# Redesigning a minibinder for a bacterial dUTPase

The target is a bacterial deoxyuridine 5'-triphosphate nucleotidohydrolase (dUTPase).

Target sequence: MELKVQLLSDSGTLPTRSHEGDAGLDLYAAEPAHIGPGERWQVATGIAVEIPAGHAGLVLPRSGLAQRHGISLVNAPGLIDAGYRGEVKVLLLNNDPAEIFRIKPGDRIAQLLVTPFVSVEPQQAETLSETGRGDSGFGSTGR

Starting binder sequence: DAEELADVQAVAKNSMAKLKKTKDELGDPKLTAAYKAIKKMVEENKNDAKKLEPVVLLISRVLNYYLYQ

In silico complex, binder last:
């Protein structure tokens, strides 16, 4: 299955897999940014994607940035619908209490997972079917 | 050093472009005044990375106030 990618500027970088078999594609910054402690910043990737029909794109944080620098995405996972053709932008949050997070163009700032999904029609029901589990999803202690 | 200064200058240029765009889109007189003041601060400090980076962070705080409050 192919993911069509449009490079929107000379600063855009084609998403890549760091390791064979990885589910995620690295997303690269197309612009520089310094993000102060506790602040958010929307960083452009310089690309647009054509998510295949019946699939969604999920924009996910990189574990290394989260662990070493306290970087998260405000809207993790970011959802890209198959019809979206705008630039992919990553809304980063710097959770570090004191340190600035510095981004150069070409840095890997997030990852993209393309996943199939099941389209469901919500239907109101007065009751749900019985199961052996019922409503006992939590322990008997209620903790 | 020369690489550190170039990096902060690149961020300042990009951040000022976003600030200008936001100023133009919102039309808020207080933001317009802030933009003019910040533009002067960038020019005054453009050759000193240690003085320029705090101005870049100020741009970020102003943008966060107007875009994400």
């Amino acid at each position: 299955m192919e993911l069509k990618v449009q490079l929107l500027s000379d600063s855009g970088t084609l998403p890549t897999r760091s390791h064979e078999g990885d589910a995620g594609l690295d997303l690269y910054a197309a612009e520089p940014a310094h993000i102060g402690p506790g602040e958010r910043w929307q960083v452009a990737t310089g690309i647009a994607v054509e998510i295949p029909a019946g699939h969604a794109g999920l924009v996910l944080p990189r574990s290394g940035l989260a662990q070493r620098h306290g970087i998260s995405l405000v809207n993790a996972p970011g959802l890209i619908d198959a019809g979206y053709r705008g630039e992919v932008k990553v809304l980063l949050l710097n959770n570090d209490p004191a340190e600035i997070f510095r981004i150069k163009p070409g840095d890997r700032i997030a990852q993209l997972l393309v996943t199939p999904f099941v389209s469901v029609e919500p239907q109101q029901a007065e009751t749900l079917s019985e199961t052996g589990r019922g409503d006992s999803g939590f322990g008997s202690t209620g903790r | 050093d020369a690489e550190e200064l170039a990096d902060v200058q690149a961020v300042a240029k990009n951040s000022m472009a976003k600030l200008k765009k936001t100023k133009d889109e919102l039309g808020d007189p207080k933001l317009t005044a802030a933009y003019k003041a910040i533009k002067k601060m960038v020019e005054e400090n453009k050759n000193d990375a240690k003085k320029l980076e705090p101005v870049v962070l100020l741009i970020s705080r102003v943008l966060n106030y107007y875009l994400y409050q």

Every structure and outcome here is computed rather than measured in an assay.

## Step 1: N14K and E53D

With N14K and E53D, the binder is expected to be much weaker than the starting design, which remains the incumbent. Its N14, on helix 1, hydrogen-bonds to target E31 and the backbone of P32. Its E53, on helix 3, hydrogen-bonds to target H34, lies against I100 and forms a salt bridge with R102. The variant has no reliable docked structure. Aspartate keeps the charge but may be too short for these partners, though either substitution could be responsible.

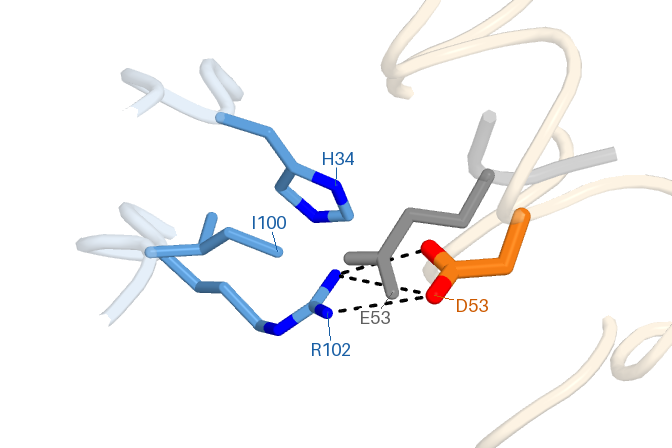
E53D beside target H34, I100 and R102, with the old side chain in gray, the new one in orange and target residues in blue. In every panel, a dashed line is a polar contact in that particular model; the text follows the consensus of the predictions, so the two can differ.

## Step 2: N14L and N64Q

The pair N14L and N64Q leaves predicted binding about the same, and the incumbent stays. Leucine still rests against target E31 and P32 but cannot make asparagine's hydrogen bonds. On helix 3, glutamine preserves the amide of N64 and its hydrogen bond to the target R40 backbone. Binder V8 gains contact with target H34, while binder K18 loses W41 and Q42, so small gains and losses may cancel.

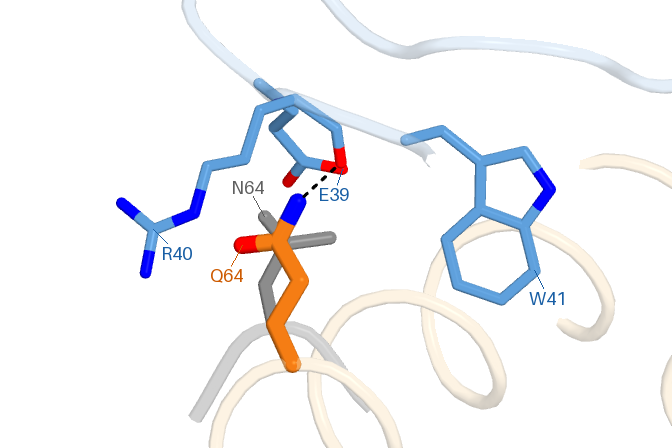
N64Q near target E39, R40 and W41.

## Step 3: Y68N

Y68N is predicted to strengthen binding greatly and becomes the incumbent. Near the end of helix 3, Y68 lies against target R40 and hydrogen-bonds to it through its own backbone, whereas asparagine only grazes it. Elsewhere, binder L57 gains contact with target G36, while binder K18 loses its hydrogen bond to the Q42 backbone. These contacts do not readily explain so large a gain. Removing the bulky ring may let the helix settle more comfortably.

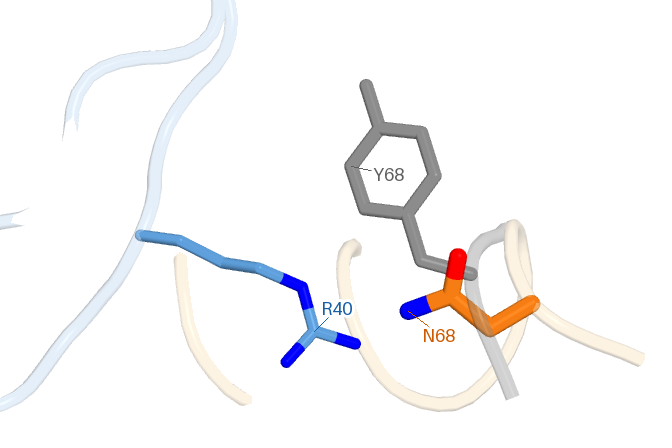
Y68N near target R40, with the old binder laid onto the new pose.

## Step 4: V8P and E53Y

Combining V8P with E53Y underperforms badly in silico and is discarded. Binder V8 has only marginal contact with target H34, but proline lacks a backbone NH and may distort helix 1. Tyrosine at 53 removes the charge that pairs with target R102. The variant cannot be placed with confidence, and the two possible causes cannot be separated.

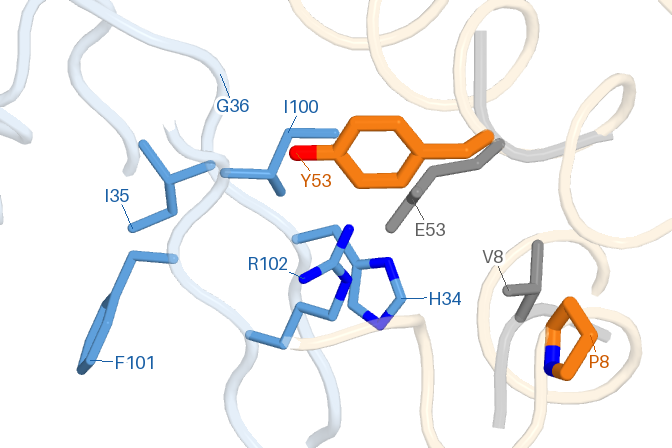
E53Y and V8P near target H34, G36, I100 and R102, with the variant laid onto the earlier design's pose.

## Step 5: P54A and S60Q

P54A with S60Q is expected to give a stronger binder, and both are carried forward. Where binder S60 only touches target W41, the longer glutamine hydrogen-bonds to the backbone of H34 and G36 and nestles against I35, E39 and W41. Neither residue at 54 has a lasting target contact, although alanine may favor a more regular helix 3. The new contacts make glutamine a tempting explanation, but this step does not isolate it.

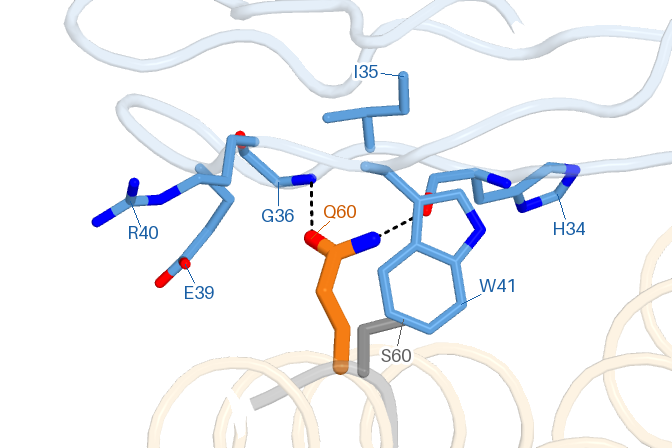
S60Q among target H34, I35, G36, E39, R40 and W41.

## Step 6: S15Y and Q60S

The design carrying S15Y and Q60S outperforms the incumbent in silico and replaces it. On helix 1, S15 hardly reaches target W41. Tyrosine spans the gap, laying its ring against A33 and W41 and hydrogen-bonding to W41 and the H34 backbone. Position 60, back to serine, keeps only its W41 contact, and binder K18 and N64 also gain contact with that tryptophan. Tyrosine appears to take over glutamine's role at the H34 backbone while adding aromatic packing, though the outcome belongs to the pair.

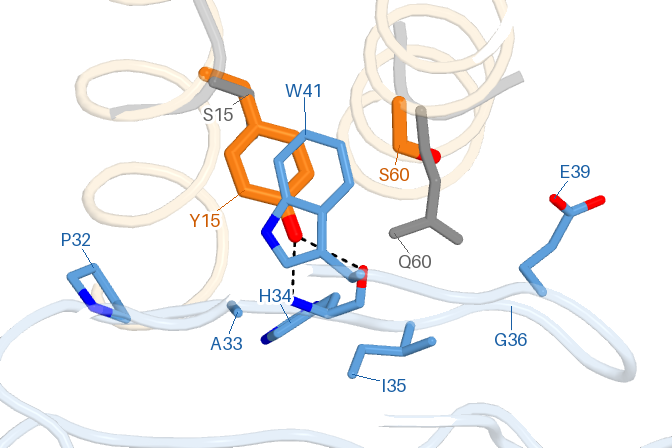
Q60S and S15Y around target A33, H34, G36, E39 and W41.

## Step 7: E3Y and L57N

Together, E3Y and L57N are predicted to weaken binding sharply, so neither is kept. Binder E3 forms a salt bridge with target K104, while tyrosine finds no stable partner. Binder L57 sits against target G36 and I100, but the polar asparagine only brushes I100. The variant thus gives up a charge pair on helix 1 and hydrophobic packing on helix 3, and either loss could matter.

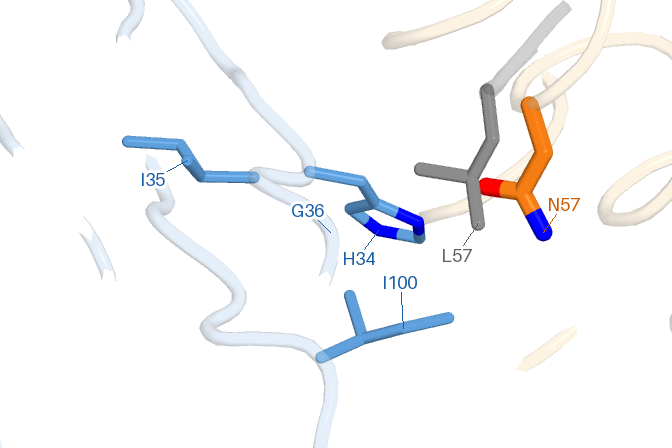
L57N near target H34, I35, G36 and I100.

## Step 8: E53F and L57F

A much weaker binder is expected from E53F and L57F, and the incumbent holds. F53 lies against target H34, I100 and R102, the same neighbors as glutamate, but offers neither a hydrogen bond nor a salt bridge. F57 loses I100 and only skims target G36 and E39. The rings add hydrophobic surface, yet apparently cannot replace glutamate's polar interactions and leucine's fit.

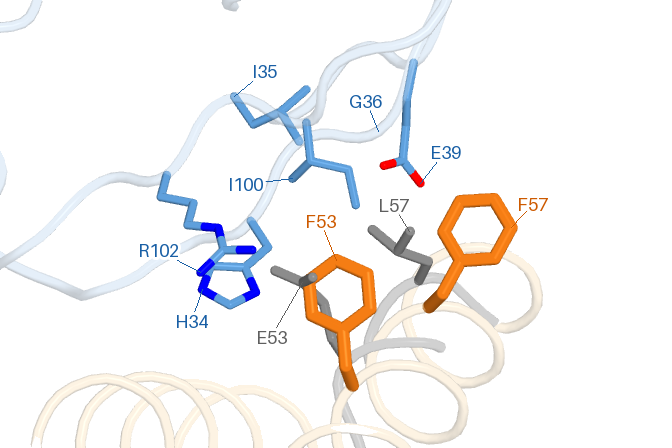
E53F and L57F near target H34, G36, E39, I100 and R102.

## Step 9: N64Y

N64Y underperforms in silico and is set aside. Binder N64 hydrogen-bonds to the target R40 backbone and rests against W41. Tyrosine still hydrogen-bonds to R40 and now leans on it, but the original backbone bond and the W41 contact are gone. Since glutamine keeps that bond in step 2 with no net cost to the pair, an amide seems to suit this site better than a ring.

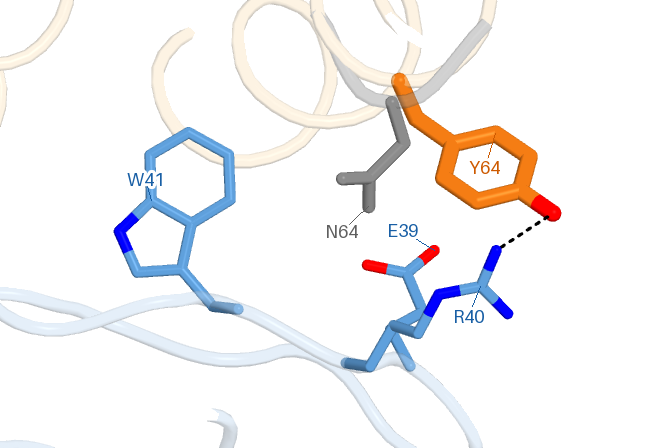
N64Y beside target E39, R40 and W41.

## Step 10: Y15L and L57F

Introducing Y15L and L57F is predicted to weaken binding severely, leaving the incumbent in place. No dependable model of the complex emerges. Leucine cannot supply the hydrogen bonds that binder Y15 makes to target W41 and the H34 backbone. Phenylalanine may again fit poorly where leucine meets target G36 and I100, as in step 8, so the loss cannot be assigned to position 15 alone.

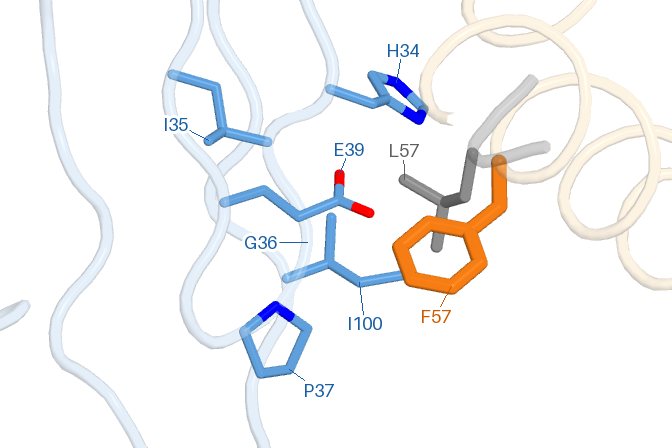
L57F near target H34, G36, P37, E39 and I100.

## Step 11: Y15E and E53D

The Y15E and E53D variant falls far below the incumbent in silico and is dropped. Its position on the target is uncertain, so any explanation rests on the old contacts. Glutamate at 15 would put a charge where a ring covers target A33 and W41. Aspartate at 53 would shorten the reach toward target H34 and R102. Both sites may suffer.

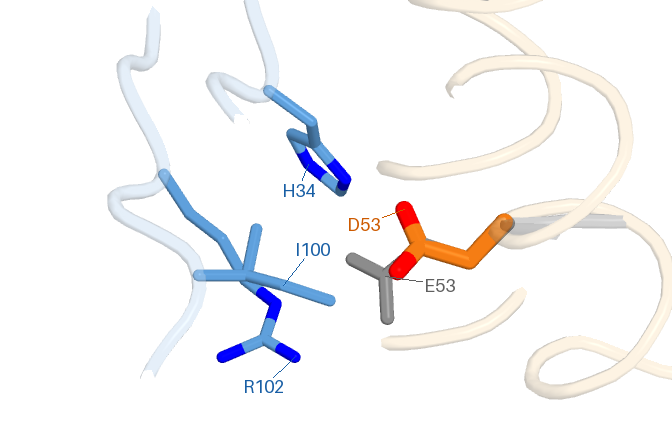
E53D near target H34, I100 and R102, with the variant laid onto the earlier design's pose.

## Step 12: N14M

N14M is expected to make a weaker binder and is not adopted. Methionine keeps contact with target P32 but loses asparagine's hydrogen bonds to E31 and the P32 backbone, which suggests that these bonds help. Their value seems to depend on context, however. Leucine also lacks them in step 2, where predicted binding holds steady alongside N64Q in an earlier design.

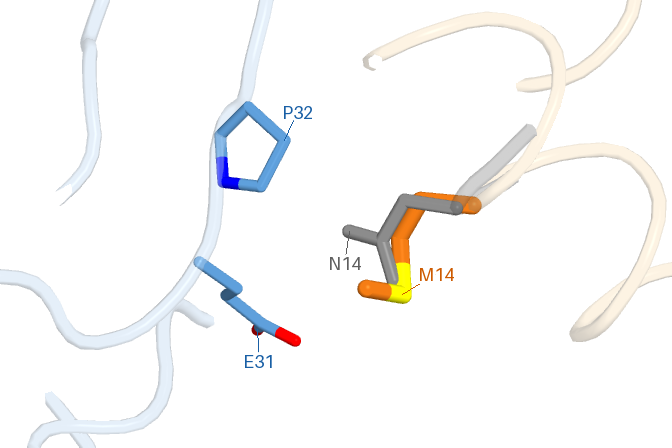
N14M beside target E31 and P32.

## Step 13: D7E and Y15S

Predicted binding weakens greatly with D7E and Y15S, and the incumbent is retained. Binder E7 preserves aspartate's salt bridge with target K104, although binder E3 loses its own. Serine at 15 has no persistent target contact, giving up everything tyrosine does at A33, H34 and W41. Losing the ring is the likelier cause, consistent with step 6, but D7E may contribute.

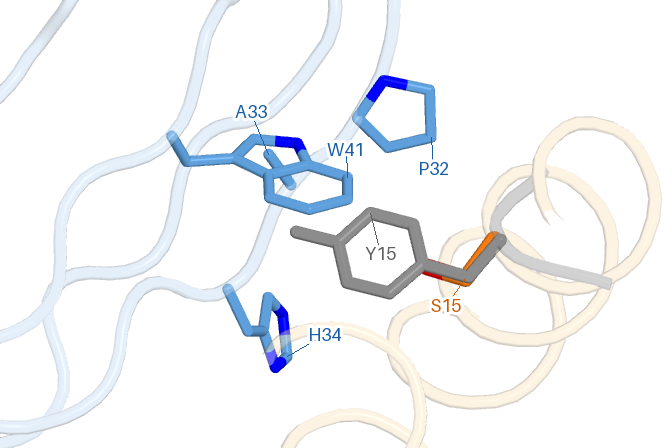
Y15S near target P32, A33, H34 and W41.

## Step 14: E53T

On its own, E53T is predicted to weaken binding, so glutamate stays. The short, neutral threonine scarcely reaches target H34 and I100, and both the hydrogen bond to H34 and the salt bridge with R102 disappear. With no other substitution involved, this result directly supports a role for binder E53, probably through its length and charge together.

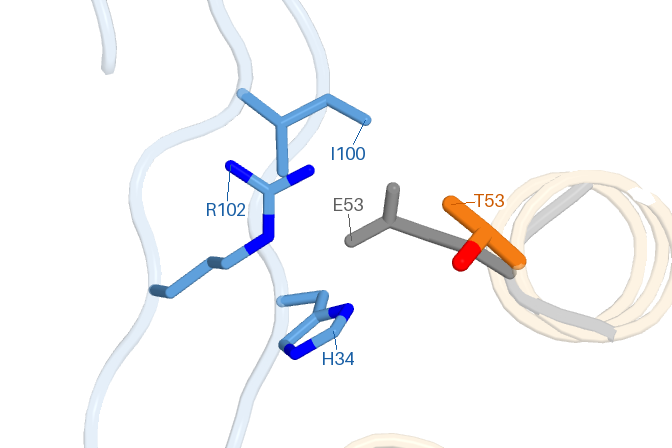
E53T beside target H34, I100 and R102.

## Step 15: N14K and E53S

N14K paired with E53S underperforms by a wide margin in silico and is not carried forward. As in step 1, no trustworthy binding arrangement is found. Lysine might seem a natural partner for target E31, but binder K18 already pairs with it, and lysine may not reproduce asparagine's bond to the P32 backbone. Serine, like threonine, lacks the reach and charge for target R102. Each substitution's share is unresolved.

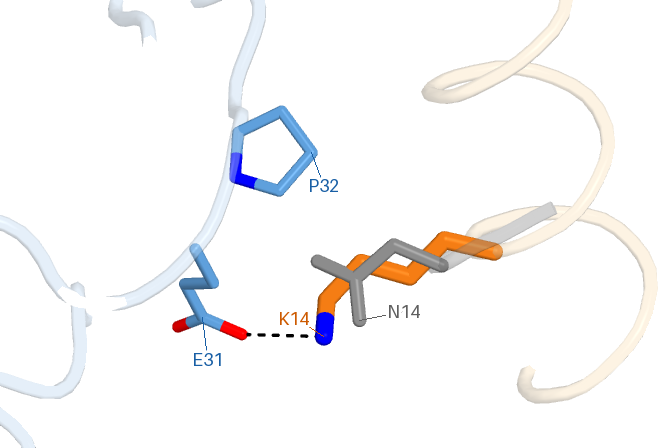
N14K near target E31 and P32.

## Step 16: V11L

With V11L, the design is expected to be a far weaker binder, and the incumbent stands. Leucine touches the same target residues as valine: P32, A33 and H34. The changes appear elsewhere along helix 1, where binder E3 loses its salt bridge with target K104, V8 leaves H34, and N14 loses its hydrogen bond to the P32 backbone. The slightly larger side chain probably wedges the helix away from the target.

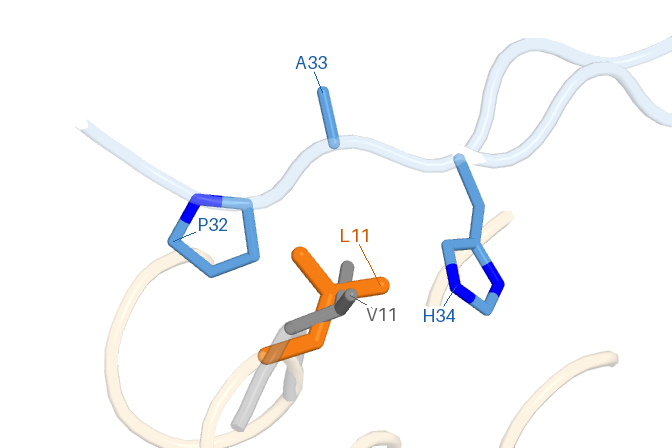
V11L against target P32, A33 and H34.

## What the target wants from a binder

The best design overall comes from step 6. It differs from the start by S15Y, P54A and Y68N, has a confidently modelled interface, and is predicted to bind much more strongly.

Final binder sequence: DAEELADVQAVAKNYMAKLKKTKDELGDPKLTAAYKAIKKMVEENKNDAKKLEAVVLLISRVLNYYLNQ

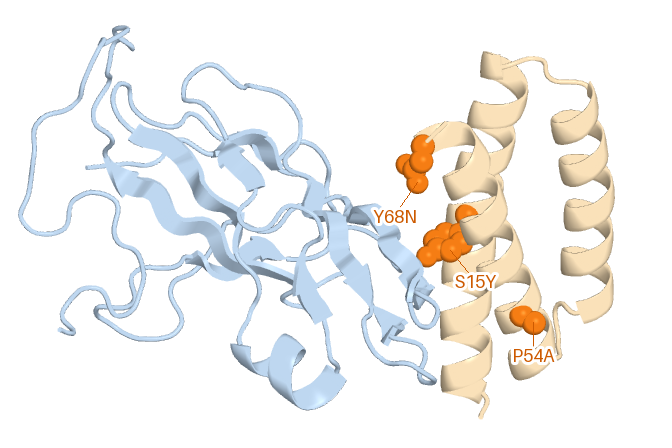
The whole final complex, with the target in pale blue, the binder in pale orange and side chains that differ from the start as orange spheres.

On binder helix 1, the predictions favor a compact valine at 11 against target P32, A33 and H34, and an asparagine at 14 for E31 and the P32 backbone. They favor tyrosine at 15, which both packs and hydrogen-bonds between H34 and W41, although its substitutions all come in pairs. Acidic residues at binder 3 and 7 meet target K104, and a lysine at 18 meets E31, but none is tested alone.

On helix 3, the predictions favor a long, acidic glutamate at 53 for target H34 and R102, and an amide at 64 for the R40 backbone. Paired substitutions also point to leucine at 57, against target G36 and I100. Binder S60, L63 and N64 join Y15 and K18 around target W41. At 68, asparagine is strongly preferred to tyrosine despite touching the target less, while the contribution of alanine at 54 remains uncertain.

The predictions argue against extra bulk at 11, rings at 64 or 68, methionine at 14, and shortening or neutralizing position 53. With less certainty, they also discourage removing the tyrosine at 15, placing lysine at 14 or proline at 8, and putting a polar or aromatic residue at 57.